# Reading a Binder Against Protein-L-isoaspartate O-methyltransferase

The surface we want to cover is a mostly greasy patch of the target, where leucines, isoleucines and valines lie among a few aromatic and charged side chains. The target is protein-L-isoaspartate(D-aspartate) O-methyltransferase, from a bioreactor metagenome, an enzyme of a family that repairs damaged aspartate residues in proteins. The binder is a minibinder of 70 residues.

Every verdict on binding below comes from a predicted interface score, and the structures are models too; nothing was measured.

Target sequence: MAELLLGAPLVKTEGLGRVLEIGTGCGYQAAVLGRIAKEVYTIERLRALHEKARDNLRPLRLTNVHLILGDGMQGYPKGAPYAAVISAAGGEKLPEQWCDQLAVGGRLVAPMAGPDGKQVLLVVDKTAVGLKQTILEAVNFVPLKSGVA

Starting binder sequence: EEEELEAIAALFAGFSVEELESHVRLFYIALDYILEKYGSSSKKEKEILEEYYELMMKLVKKQKEEEEEQ

In the starting model, three binder helices met this patch. Helix 1 lay near the target's Tyr28 and Lys52, helix 2 ran through the middle by Leu33, Ile86 and Val109, and helix 3 lined the side by Arg35 and Ile36. This design was the first current lead. Each mutant was built on the current lead of its moment.

## Mutant 1: A7P + F12E

If A7P + F12E was engineered into the binder, the target was predicted to find it an essentially unchanged partner, so the current lead stayed. Both substitutions sat in helix 1. Ala7 had only been near the target's Leu4 and Leu5, and Pro7 came no closer than the edge of Tyr28. Phe12 had lain against Cys26 and Tyr28; Glu12 formed a salt bridge with Lys52 instead. The binder also shifted, and Ile8 and Leu11 left Tyr28 while binder Leu5 reached it. Perhaps the new charge pairing made up for the lost greasy contact.

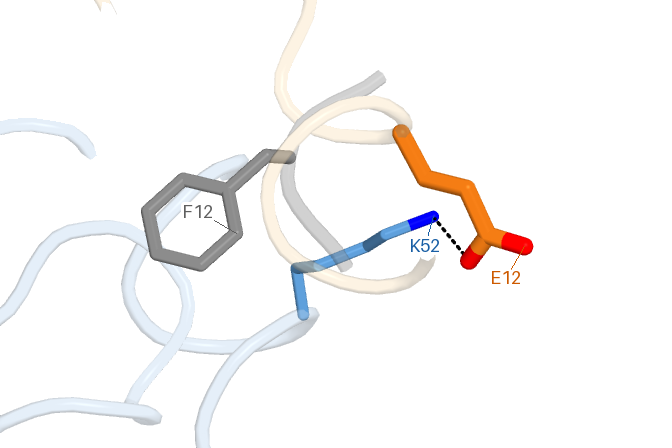
F12E, with the old side chain in gray, the new one in orange and the target's Lys52 in blue; the old binder is laid onto the new pose. These views use one predicted model apiece and draw its polar contacts as dashes; the text counts only contacts that most of the models share.

## Mutant 2: I8M + A10Y

Consider I8M + A10Y, which was predicted to worsen binding; the current lead stayed. In helix 1, Ile8 had rested on the target's Tyr28, and Met8 did the same. Ala10 had touched nothing steadily, and Tyr10 came only loosely near Lys52 and Asn56. A large aromatic side chain that finds no firm contact may cost more than it returns, though the pair was not tested apart.

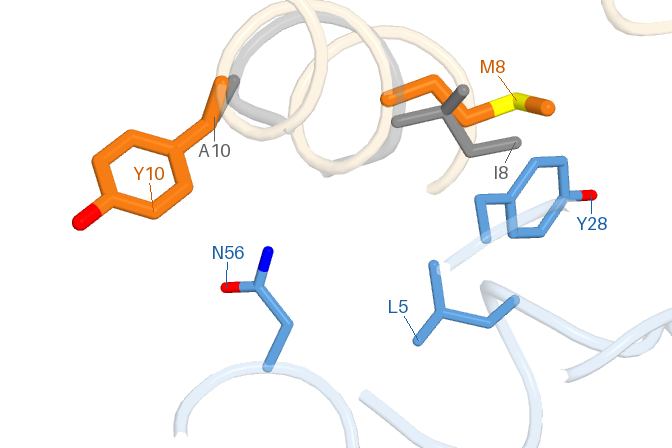
I8M and A10Y near the target's Leu5, Tyr28 and Asn56.

## Mutant 3: A30S + K37N

Scoring A30S + K37N suggested better binding to the target, and this mutant became the current lead. Both positions are in helix 2. Ser30 kept the contacts of Ala30, against the target's Ile86 and Val109. Lys37 had made a salt bridge with Asp125 but also sat beside Arg107, positive next to positive. Asn37 gave up the salt bridge, stayed against Arg107 and used its side chain to hydrogen-bond the backbone of Gly105. Relief from the like charge is a plausible reason for the gain, but the share of each substitution is unknown.

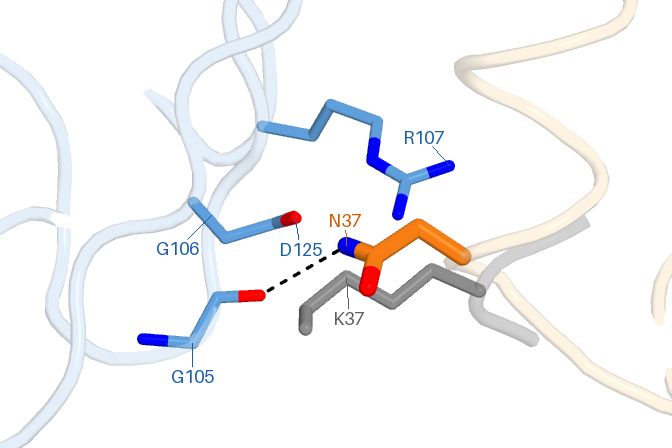
K37N beside the target's Gly105, Gly106, Arg107 and Asp125.

## Mutant 4: L31Y + E51Y

L31Y + E51Y, applied to the current lead, was predicted to yield a much looser binder of the target, and it was dropped. In helix 2, Leu31 had sat on the target's Leu33; Tyr31 touched Leu16, Leu33 and Ile86. In helix 3, Glu51 had held a salt bridge with Arg35, and Tyr51 held nothing. The pose moved: Phe27 and Ile34 both left Ile86, and Ile29 left Leu121. The larger ring at 31 may have pushed its neighbors out of place, but the lost salt bridge could matter as well.

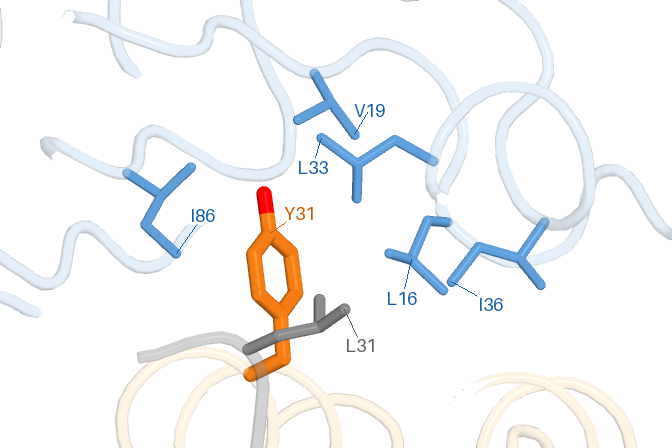
L31Y among the target's Leu16, Val19, Leu33, Ile36 and Ile86.

## Mutant 5: E36H + Y52L

Once E36H + Y52L was introduced, the interaction between binder and target was predicted to weaken greatly, and the current lead stayed. Glu36, in helix 2, had formed a salt bridge with the target's Arg107. Tyr52, in helix 3, had lain over Tyr28, Gln29 and Val32 while hydrogen-bonding Gln29. The model could not place the mutant reliably, so its new contacts can't be read. One likely factor is polarity: leucine has no polar group with which to replace tyrosine's hydrogen bond.

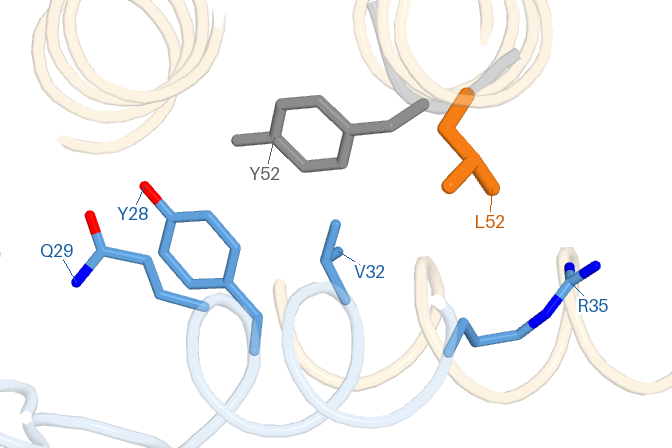
Y52L near the target's Tyr28, Gln29, Val32 and Arg35.

## Mutant 6: S30Y + E45V

With S30Y + E45V introduced, the predicted affinity of the binder for the target fell steeply, and the mutant was set aside. Ser30 had nestled against the target's Ile86 and Val109 from helix 2, and Glu45 had rested on Ile36 from helix 3. Again the model gave no trustworthy placement. Tyrosine is far bigger than serine, so crowding at position 30 is a fair guess, with E45V as a possible accomplice.

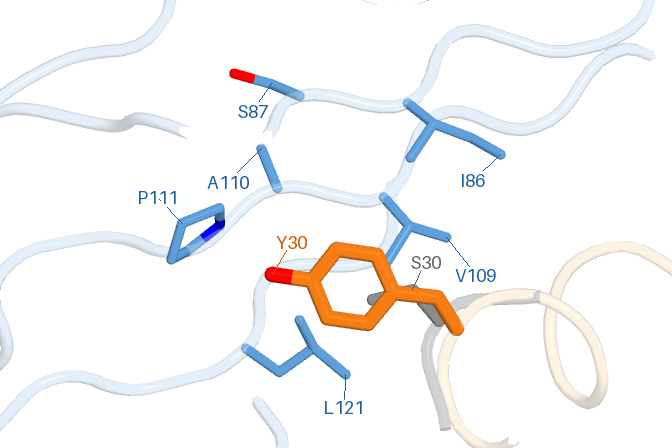
S30Y near the target's Ile86, Ser87, Val109, Ala110, Pro111 and Leu121.

## Mutant 7: L26K + L35Y

If L26K + L35Y was engineered into the binder, the target was predicted to find it a far looser partner; the current lead stayed. Both substitutions fell in helix 2. Leu26 had sat against the target's Ala88 and Pro111, and Leu35 against Leu16. The mutant's pose was too uncertain to interpret. Putting lysine's charge where leucine had met nonpolar side chains probably hurt, but L35Y came with it and cannot be cleared.

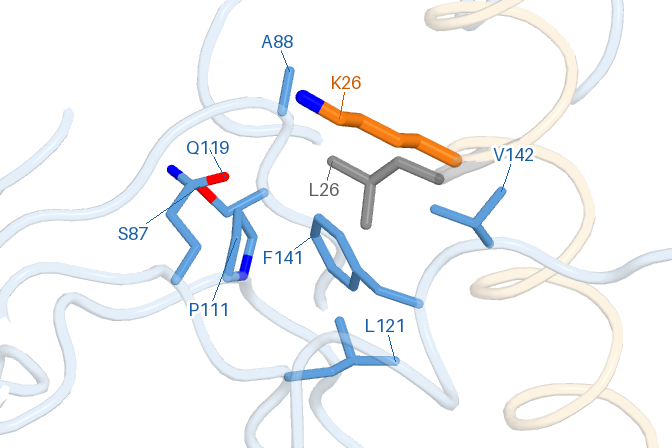
L26K near the target's Ser87, Ala88, Pro111, Gln119, Leu121, Phe141 and Val142.

## Mutant 8: S41F + E45K

Consider S41F + E45K, which was predicted to worsen binding by a wide margin, leaving the current lead in place. Both positions lie at the start of helix 3. Ser41 had no steady contact, whereas Phe41 settled on the target's Gly15 and Ile36. Glu45 had rested on Ile36; Lys45 only hovered near Val11 and Gly15. The binder shifted, Ile8 left Tyr28, and Leu11 lost its backbone hydrogen bond to Lys52. Phe41's new greasy contact evidently did not make up for the rest, perhaps because the bulky ring displaced the helix.

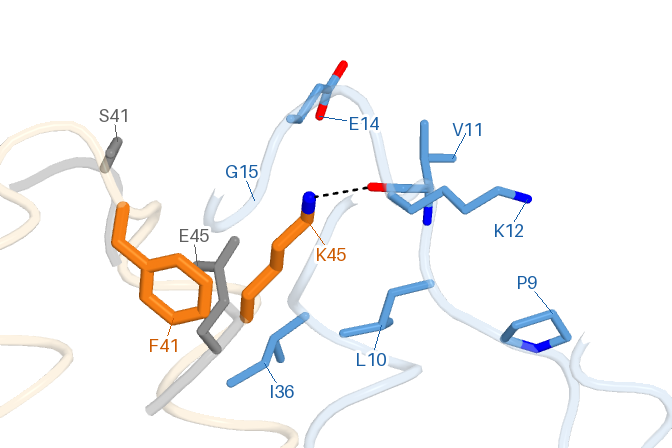
S41F and E45K near the target's Pro9, Leu10, Val11, Lys12, Glu14, Gly15 and Ile36.

## Mutant 9: F27Y + I48K

Scoring F27Y + I48K suggested much poorer binding to the target, and the current lead stayed. In helix 2, Phe27 had been buried among the target's Gln29, Val32, Leu33 and Ile86. Tyr27 kept Gln29 but otherwise turned to Tyr28 and Ala88. In helix 3, Ile48 had packed against Arg35 and Ile36, and Lys48 merely came near them. Lysine beside Arg35 sets like charges together, a probable penalty, though the pose shifted and the two substitutions remain tangled.

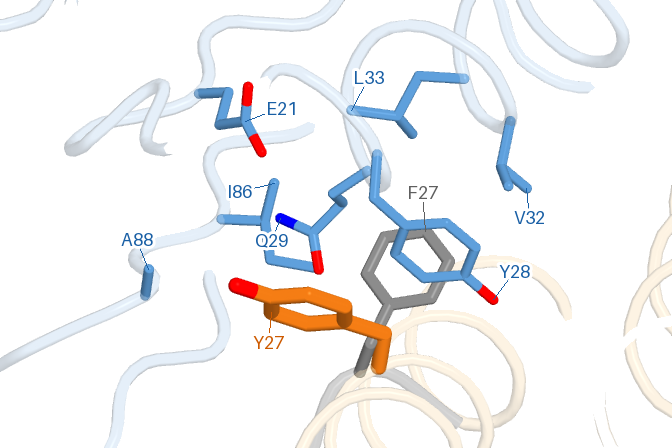
F27Y among the target's Glu21, Tyr28, Gln29, Val32, Leu33, Ile86 and Ala88.

## Mutant 10: L11M + E45Q

L11M + E45Q, applied to the current lead, was predicted to yield a tighter binder of the target, and it became the new current lead. In helix 1, Met11 kept all that Leu11 had: packing against the target's Tyr28 and Asn56, and a backbone hydrogen bond to Lys52. In helix 3, Gln45 stayed on Ile36 as Glu45 had, without the charge. Elsewhere, the backbone of His23 gained a hydrogen bond to Gln29. These contacts changed so little that they only partly account for the improvement.

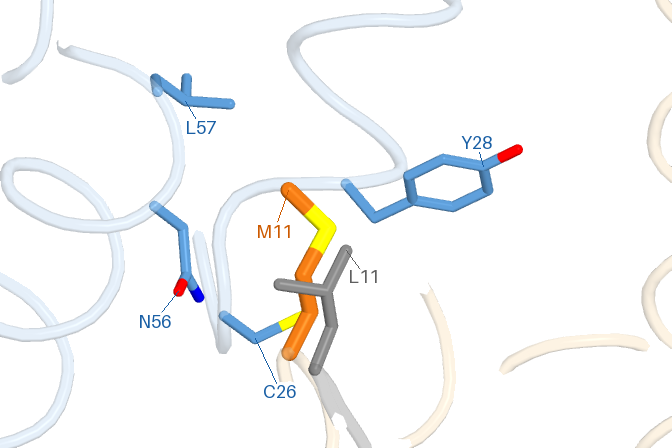
L11M near the target's Cys26, Tyr28, Asn56 and Leu57.

## Mutant 11: I29Q + S42L

Once I29Q + S42L was introduced, the interaction between binder and target was predicted to weaken severely, so the current lead stayed. In helix 2, Ile29 had touched the target's Leu121 and Phe141; the glutamine kept only Leu121. In helix 3, Ser42 had been idle, and Leu42 landed on Gly15 and Leu16. Meanwhile Leu35 left Leu16, Ile34 left Ile86, and His23 lost its hydrogen bond. Polar glutamine probably suits this nonpolar spot less well than isoleucine, though S42L may share the blame.

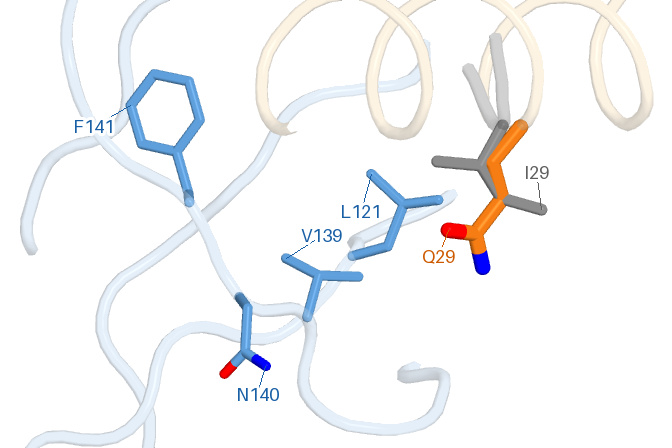
I29Q near the target's Leu121, Val139, Asn140 and Phe141.

## Mutant 12: A7M + L31A

With A7M + L31A introduced, the predicted affinity of the binder for the target fell, and the current lead held. Met7, in helix 1, found the target's Leu5, which Ala7 had not been touching. In helix 2, Leu31 had sat on Leu33, while Ala31 was merely close to Ile86. Phe27 also let go of Val32, and Leu35 of Leu16. Alanine is probably too small to fill leucine's place, a loss that Met7's contact did not offset.

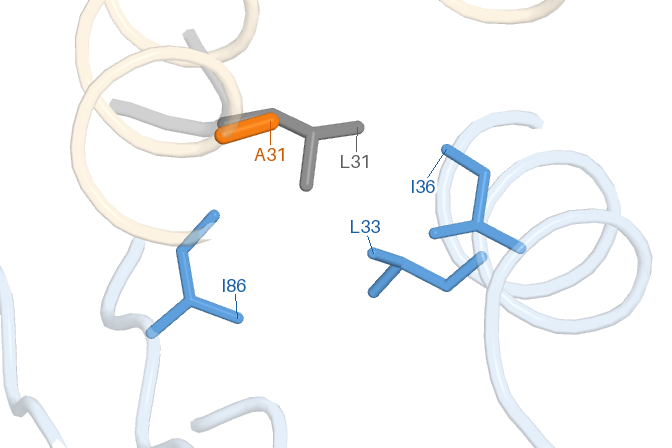
L31A near the target's Leu33, Ile36 and Ile86.

## Mutant 13: R25K + Y52K

If R25K + Y52K was engineered into the binder, the target was predicted to find it a looser partner, and the current lead stayed. Arg25, in helix 2, had no steady contact, and Lys25 only neared the target's Phe141. Tyr52, in helix 3, lost its packing on Tyr28, Gln29 and Val32 and its hydrogen bond to Gln29; Lys52 hung loosely near Leu5, Leu6 and Tyr28. Lysine has no aromatic ring to lay on this patch, which probably counted against it.

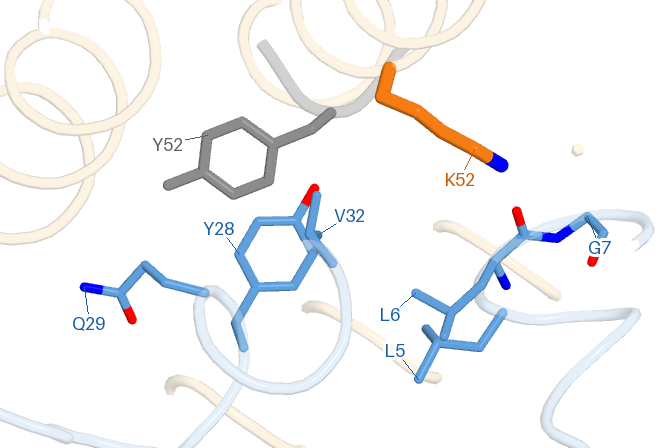
Y52K near the target's Leu5, Leu6, Gly7, Tyr28, Gln29 and Val32.

## Mutant 14: S22D + Y33F

Consider S22D + Y33F, which was predicted to worsen binding badly; the current lead stayed. Both positions are in helix 2. Neither Ser22 nor Asp22 touched the target steadily. Phe33 kept the backbone hydrogen bond to Arg107 and the packing on Val123 and Leu136, and even added Leu121. Nearby, Leu31 moved from Leu33 to Ile86, Ile34 left Ile86, and His23 lost its hydrogen bond. The contacts at the two substituted positions do not explain so large a drop.

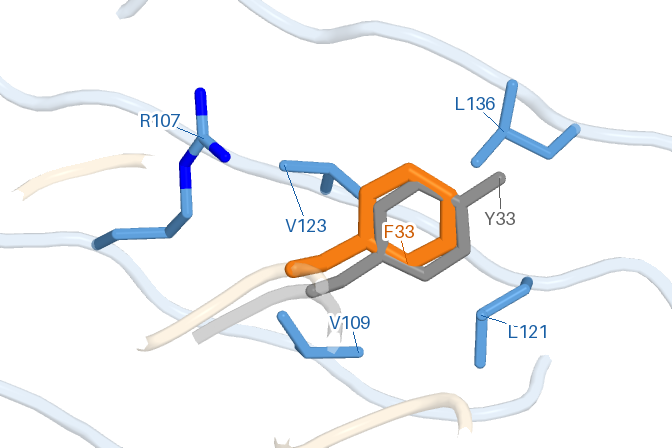
Y33F among the target's Arg107, Val109, Leu121, Val123 and Leu136.

## Mutant 15: F12Y + S22A

Scoring F12Y + S22A suggested essentially unchanged binding to the target, so the current lead was kept. In helix 1, Tyr12 lay on the target's Cys26 and Tyr28, just as Phe12 had. In helix 2, Ala22 drew near Val142, where Ser22 had made no steady contact. The even result fits the chemistry: one aromatic ring replaced another, in the same place.

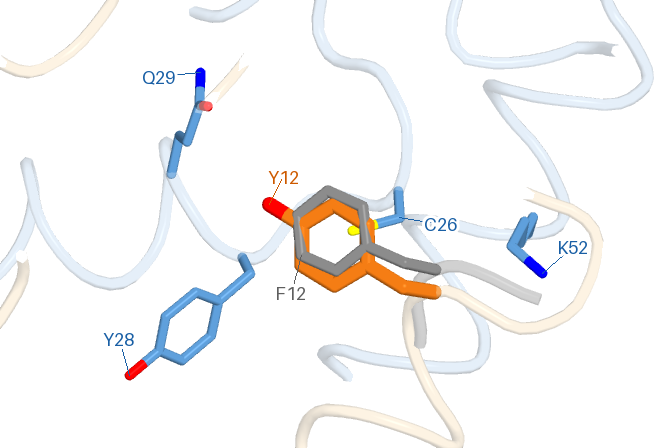
F12Y near the target's Cys26, Tyr28, Gln29 and Lys52.

## Mutant 16: S30A + E36P

S30A + E36P, applied to the current lead, was predicted to yield a far looser binder of the target, and it was not carried forward. Both substitutions were in helix 2. Ala30 kept Ser30's contacts with the target's Ile86 and Val109. Pro36 lost Glu36's salt bridge with Arg107 and touched nothing steadily. The pose shifted, and Leu26 left Ala88 and Pro111. Proline tends to disrupt helices, so E36P is the likelier culprit, though it was not tested alone.

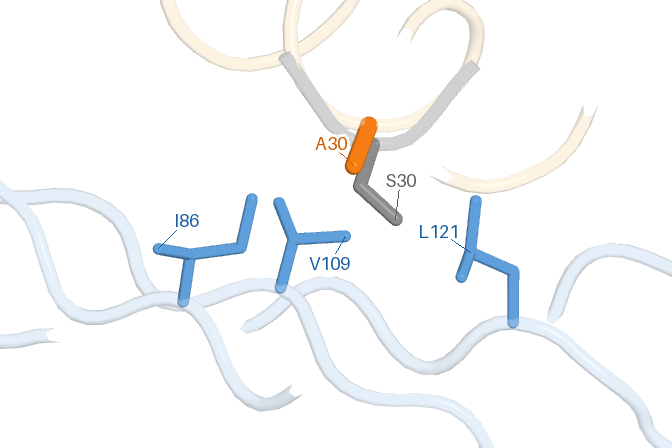
S30A near the target's Ile86, Val109 and Leu121.

## Where the design ended

The best design overall was mutant 10, which carried A30S, K37N, L11M and E45Q relative to the start. It was predicted to bind better than the starting design.

Final binder sequence: EEEELEAIAAMFAGFSVEELESHVRLFYISLDYILENYGSSSKKQKEILEEYYELMMKLVKKQKEEEEEQ

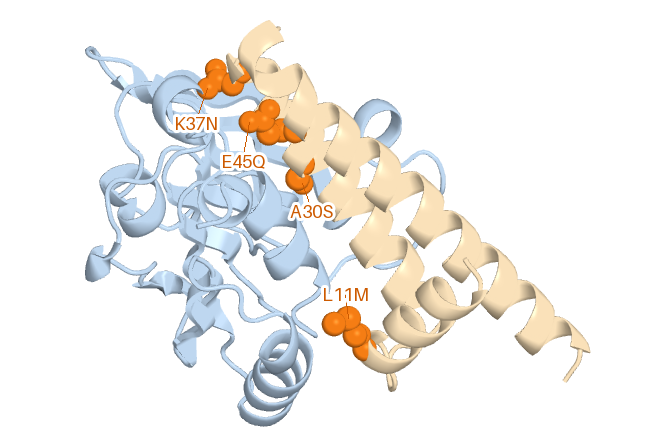
The whole final complex, with the target in pale blue, the binder in pale orange and the side chains that differ from the start as orange spheres.

## What this target wants from a binder

The predictions favor a greasy helix 2 at the center: Leu26, Phe27, Ile29 and Leu31, facing target residues such as Leu33, Ile86, Pro111 and Leu121. Every substitution tried at these four positions sat in a losing pair. Position 30 appears to want a small side chain; serine and alanine made the same contacts, while tyrosine came with a steep loss.

At the rim, the predictions favor Glu36 facing Arg107, and Asn37 rather than a lysine crowding that arginine. On helix 3, they favor Tyr52, which pairs an aromatic surface with a hydrogen bond to Gln29; both leucine and lysine there came with losses. Ile48 suits Ile36, and Gln45 was part of a winning pair where valine and lysine were not. On helix 1, methionine served well at 11, and position 12 accepted phenylalanine, tyrosine or, in a shifted pose, glutamate.

What to avoid, on the same evidence, is lysine in the greasy center or beside Arg35, proline within helix 2, and bulk added where there is no room for it. Since substitutions always came in pairs, each of these lessons is a lean, not a proof.